# Side-chain choices for a minibinder against a DUF2087 protein

The surface this binder covers, on a DUF2087 domain-containing protein from Bacillota, spans helices, strands and loops. It offers aromatic and aliphatic side chains, a cluster of arginines and several acidic residues.

Target sequence: MCRNFDDINKDDFLFNKDSRESIARFLDTHGKIKQLPSKKKLRYLVLSYLANKFVNDKDYTEKEVNSIIKDWHTFNDYFILRRELVEYKFIRRTRDGSRYWKE

Starting sequence of the 67-residue binder: QITDPKELERAGLKYMAENLSSEVAIDDVYYDFFKKNVSKKYFSKKHSEFYEKHRDEIREMYKEANQ

All structures and binding effects described here are computed, not measured. Each variant is compared with the parent sequence, meaning the best design so far, and its mutations carry forward only if it becomes the new parent.

## Ile26 to Tyr

What happens when an aromatic ring replaces Ile26 in the binder's second helix?

Result: The variant ranks worse. Ile26 rests against target Asp96 and forms a backbone-to-backbone hydrogen bond with target Arg95. The variant cannot be placed reliably, but the larger ring may disturb this close approach.

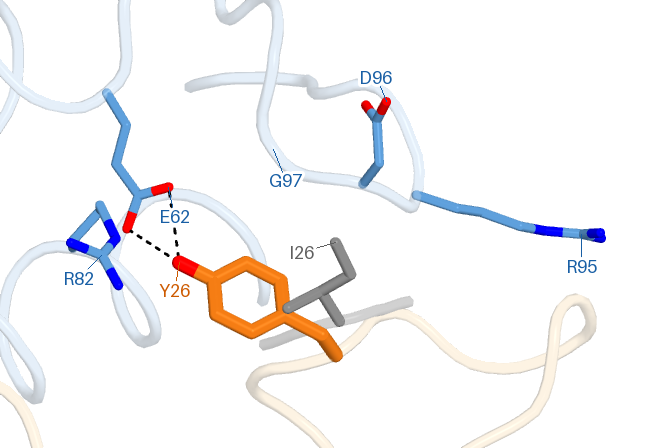
Ile26 to Tyr near target Arg95 and Asp96, with the old side chain gray, the new one orange and target residues blue. Throughout, dashed lines are the polar contacts of just the one model drawn; the text goes by what most predictions agree on, which may be fewer bonds.

## Tyr62 to Val

How does a smaller side chain fare at binder position 62, in the third helix?

Result: Predicted affinity decreases. Tyr62 lies against target Asp96, which valine may be too short to reach. No dependable model of the new complex emerges.

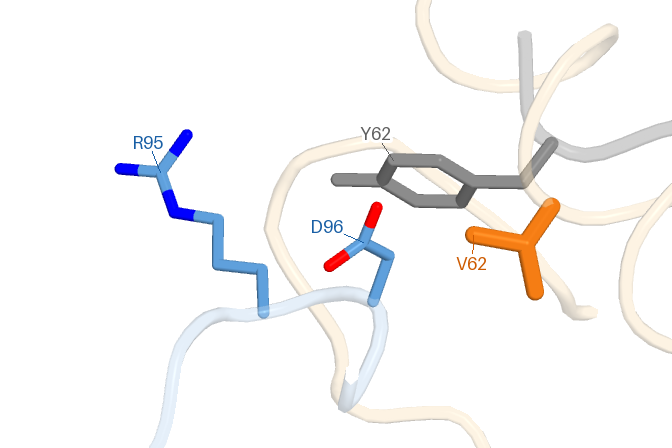
Tyr62 to Val beside target Arg95 and Asp96.

## Ser48 to Gln

What does a longer polar side chain do at position 48 of the same helix?

Result: This mutation is expected to enhance affinity, and it enters the parent sequence. Serine only grazes target Tyr78 and Phe79. Glutamine lies against Tyr78 and hydrogen-bonds to the target backbone at Asn76, Tyr78 and Phe79. Its reach and its amide, both donor and acceptor, probably explain the gain. Binder Tyr51 also gains contacts with target Asn66 and Tyr78, while binder Glu52 loses its packing against Tyr78.

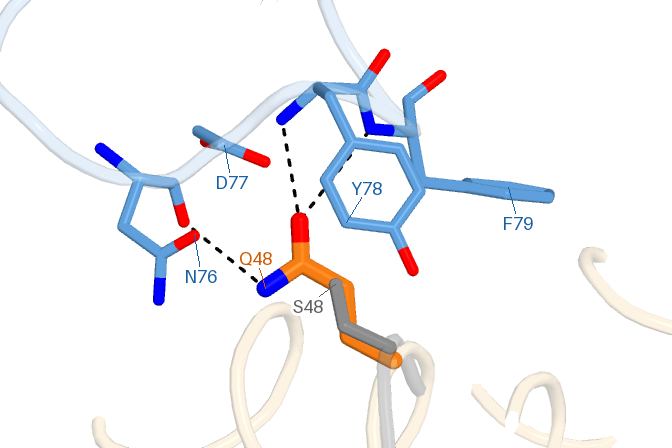
Ser48 to Gln with target Asn76, Asp77, Tyr78 and Phe79.

## Asp28 to Tyr

What follows from exchanging this second-helix acid for an aromatic residue?

Result: Predicted affinity decreases sharply. Asp28 forms salt bridges with target Arg83 and Arg93, which neutral tyrosine cannot make. That loss is the likely cause, though the variant's binding mode is uncertain.

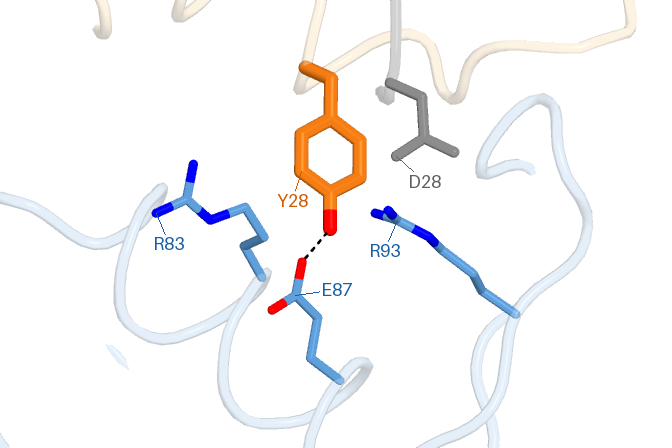
Asp28 to Tyr with target Arg83, Glu87 and Arg93.

## Ile26 to Asp

How does binder position 26 respond to a negative charge?

Result: The variant ranks far worse and has no convincing fit. A carboxylate replaces the hydrocarbon next to target Asp96, plausibly turning packing into repulsion.

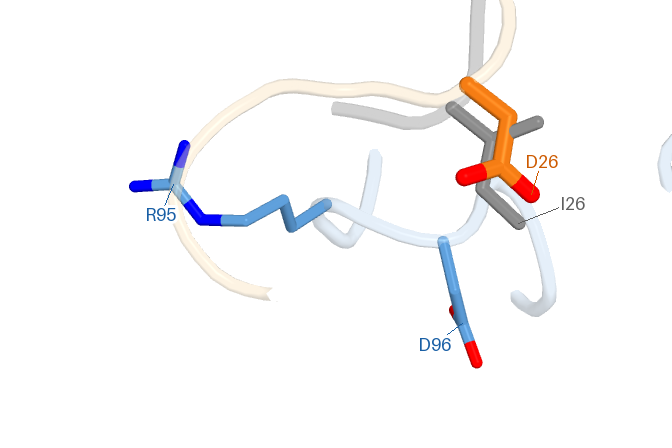
Ile26 to Asp beside target Arg95 and Asp96.

## Glu23 to Lys and Asp27 to Thr

What if the binder exchanges two acids, one in a loop and one in its second helix?

Result: This is expected to be a much weaker binder. Glu23 only brushes target Arg95, whereas Asp27 forms salt bridges with target Arg82, Arg83 and Arg93. Losing Asp27 looks costlier, but the mutations are not separated and the new contacts are unresolved.

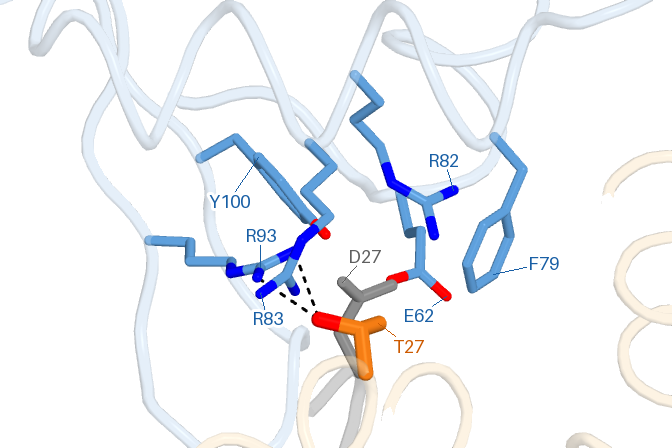
Asp27 to Thr among target Phe79, Arg82, Arg83 and Arg93.

## Ser44 to Asn and Glu52 to Met

How do an amide and a nonpolar side chain fare at these third-helix positions?

Result: The pair ranks far worse. In the parent sequence, Ser44 hydrogen-bonds to target Asp77, and Glu52 to target Tyr78. Asparagine may misalign the first bond, and methionine is poorly suited to the second, but no trustworthy structure shows which matters.

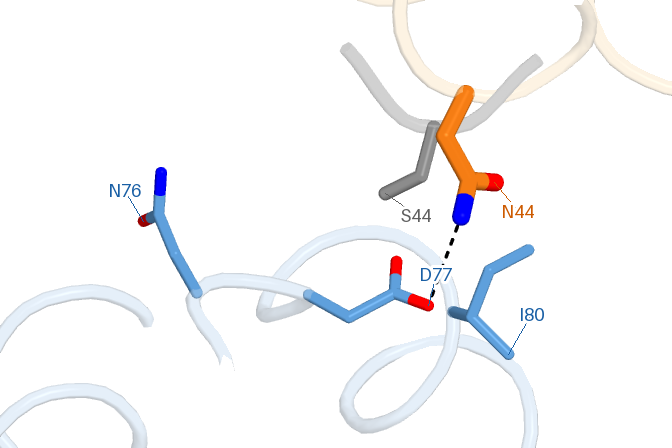
Ser44 to Asn near target Asn76, Asp77 and Ile80.

## Ile26 to Tyr, alongside Gln48

Does tyrosine at position 26 behave differently now that the binder carries Gln48?

Result: It again ranks worse, with no settled placement. Isoleucine seems to fit beside target Arg95 and Asp96 better in either background.

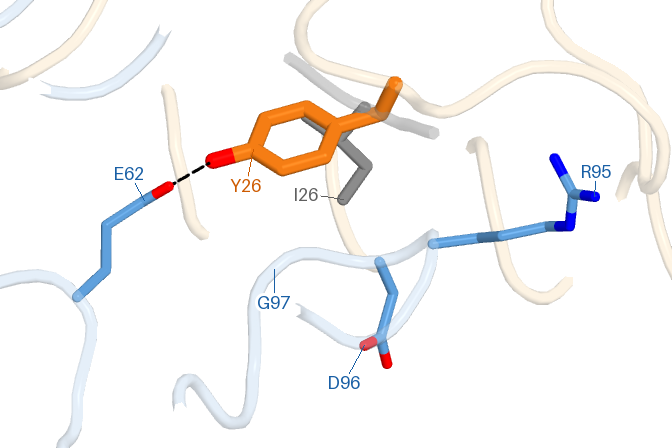
Ile26 to Tyr with target Glu62, Arg95, Asp96 and Gly97.

## Glu23 to Ser and Tyr51 to Arg

What comes of a serine in the binder's loop and an arginine in its third helix?

Result: Together they are expected to reduce affinity greatly. Glu23 makes little contact, but Tyr51 hydrogen-bonds to target Glu62 and Asn66 and leans on target Tyr78. Arginine might be repelled by nearby target Arg82, a tentative reading given two mutations and no reliable complex.

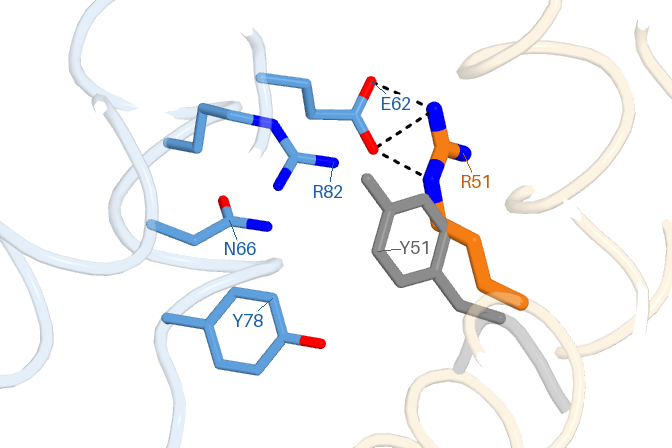
Tyr51 to Arg among target Glu62, Asn66, Tyr78 and Arg82.

## Ser44 to Ala and Tyr62 to Arg

What if the third helix takes alanine at 44 and a positive charge at 62?

Result: Predicted affinity decreases. Alanine cannot keep serine's hydrogen bond to target Asp77, and the ring against target Asp96 is gone. Arginine could in principle pair with Asp96, but the model is too uncertain to show this. Either mutation could be responsible.

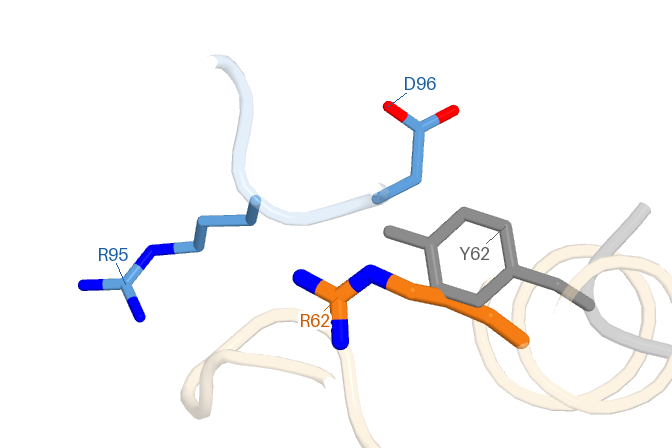
Tyr62 to Arg beside target Arg95 and Asp96.

## Asp28 to Trp and Gln48 to Met

How does the binder fare with hydrophobic residues at these two positions?

Result: It ranks far worse, and its placement is unclear. Tryptophan cannot form salt bridges with target Arg83 and Arg93, and methionine lacks the amide that engages the target backbone. Both losses may contribute.

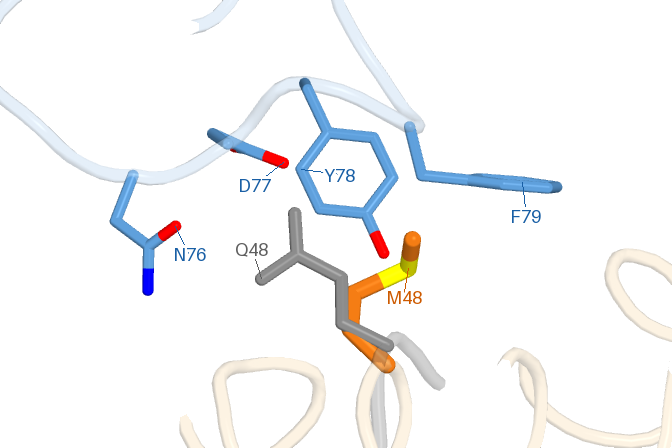
Gln48 to Met, laid onto the parent's pose, with target Asn76, Asp77, Tyr78 and Phe79.

## His47 to Leu and Tyr51 to Glu

What happens when two third-helix rings become leucine and glutamate?

Result: Predicted affinity increases greatly, and both mutations join the parent sequence. Leu47 sits against target Phe79, as histidine does. Glu51 gives up tyrosine's hydrogen bonds but contacts Phe79 and forms a salt bridge with target Arg82, despite lying near the like charge of target Glu62. Binder Asp27 loses its bonds to target Arg83. The new salt bridge and a more hydrophobic partner for Phe79 may outweigh these costs, though neither mutation can be credited alone.

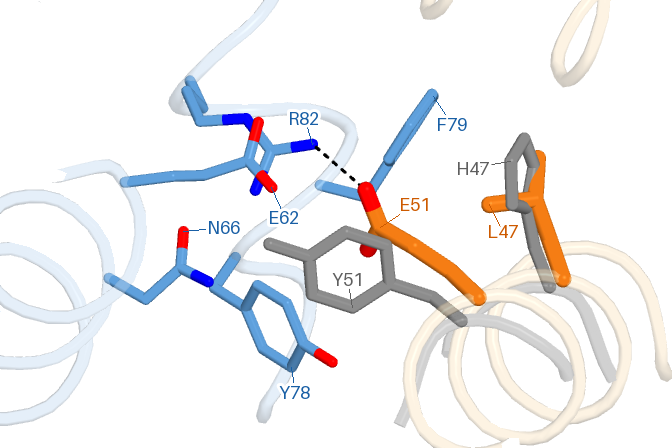
His47 to Leu and Tyr51 to Glu with target Glu62, Tyr78, Phe79 and Arg82.

## Ala25 to Asp and Phe43 to Leu

What is the effect of an acid in the binder's loop plus a smaller hydrophobic residue in its third helix?

Result: Predicted affinity is essentially unchanged, so the parent sequence stays. Asp25 gains a salt bridge with target Arg93, while Leu43 loses phenylalanine's contact with target Ile80, and binder Tyr31 leaves target Phe79. Gains and losses may cancel.

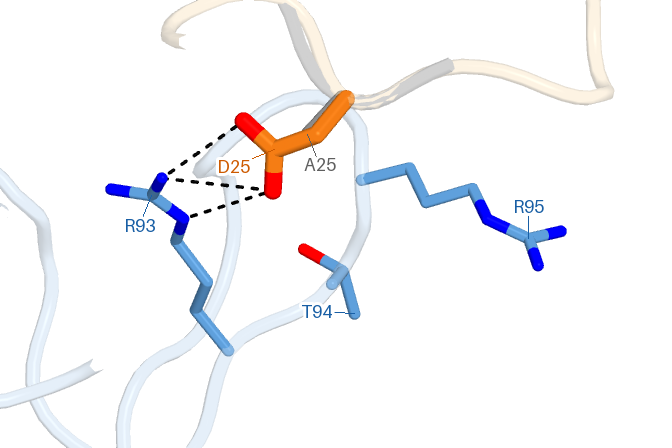
Ala25 to Asp near target Arg93, Thr94 and Arg95.

## Asp27 to Tyr and Gln48 to Glu

What if the binder's second helix loses an acid and its third gains one?

Result: The variant is expected to be a much weaker binder, with no well-defined complex. Tyrosine cannot keep the salt bridges to target Arg82 and Arg93, and charged glutamate cannot donate side-chain hydrogen bonds to the target backbone. Either could explain the drop.

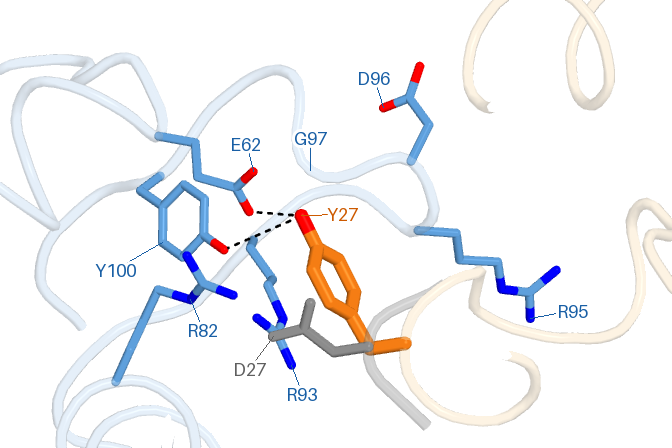
Asp27 to Tyr among target Glu62, Arg82, Arg93 and Tyr100.

## Tyr31 to Lys

How does lysine compare with tyrosine at this second-helix position?

Result: It ranks far worse. Tyr31 covers target Phe79, Ile80 and Arg83, whereas lysine touches only Arg83, bringing like charges together. Binder Phe43 and Glu51 also lose packing. Repulsion and poorer hydrophobic coverage probably outweigh gains elsewhere, including a salt bridge from binder Glu52 to target Lys70.

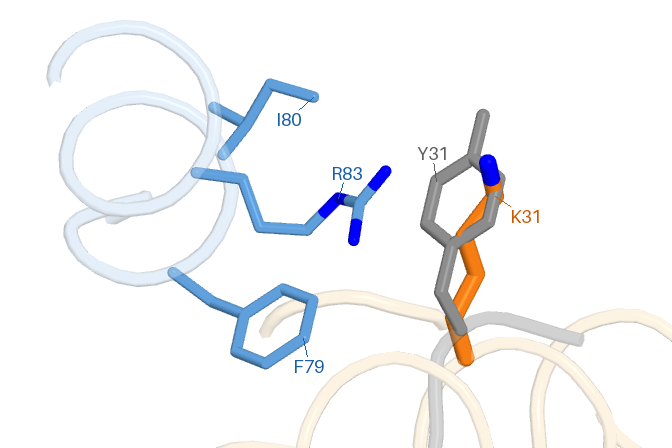
Tyr31 to Lys with target Phe79, Ile80 and Arg83.

## Glu51 to Gln

What changes when the acid at binder position 51 becomes an amide?

Result: Predicted affinity increases, making this the parent sequence. Gln51 stays against target Phe79 and holds target Arg82 through a hydrogen bond instead of a salt bridge. Relief of repulsion from target Glu62 is the likely benefit.

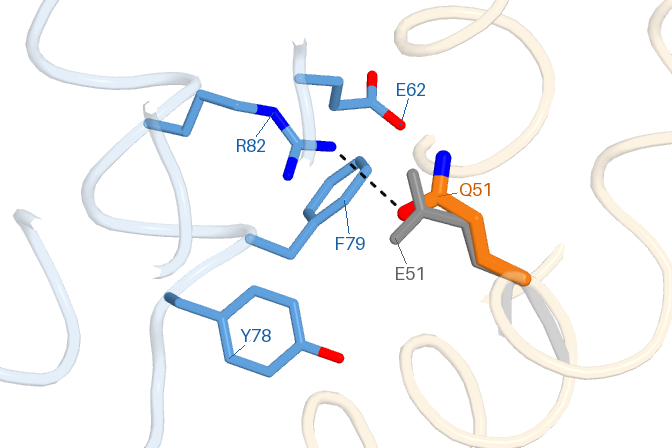
Glu51 to Gln with target Glu62, Tyr78, Phe79 and Arg82.

## His47 to Leu, Ser48 to Gln and Tyr51 to Gln

The best design overall carries these three mutations and ranks far better than the start.

Final sequence: QITDPKELERAGLKYMAENLSSEVAIDDVYYDFFKKNVSKKYFSKKLQEFQEKHRDEIREMYKEANQ

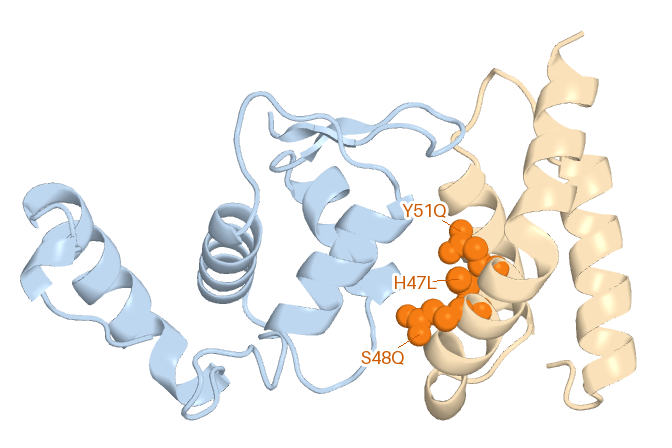
The final complex, with the target pale blue, the binder pale orange and side chains that differ from the start as orange spheres.

## What this target wants from a binder

The predictions favor aspartates at binder positions 27 and 28, facing target Arg82, Arg83 and Arg93, and aromatic or aliphatic residues (Tyr31, Phe43 and Leu47) over target Phe79 and Ile80. They favor neutral amides at 48, to reach the target backbone, and at 51, between oppositely charged target Glu62 and Arg82. They also support keeping binder Ile26 and Tyr62 against target Asp96 and, less certainly, the hydrogen bonds of binder Ser44 and Glu52.

On the binder, the predictions disfavor tyrosine or aspartate at 26, aromatics at 28, lysine at 31 and valine at 62. Replacing Asp27 or Gln48, or placing arginine at 51, also looks unfavorable, although that evidence comes from paired mutations.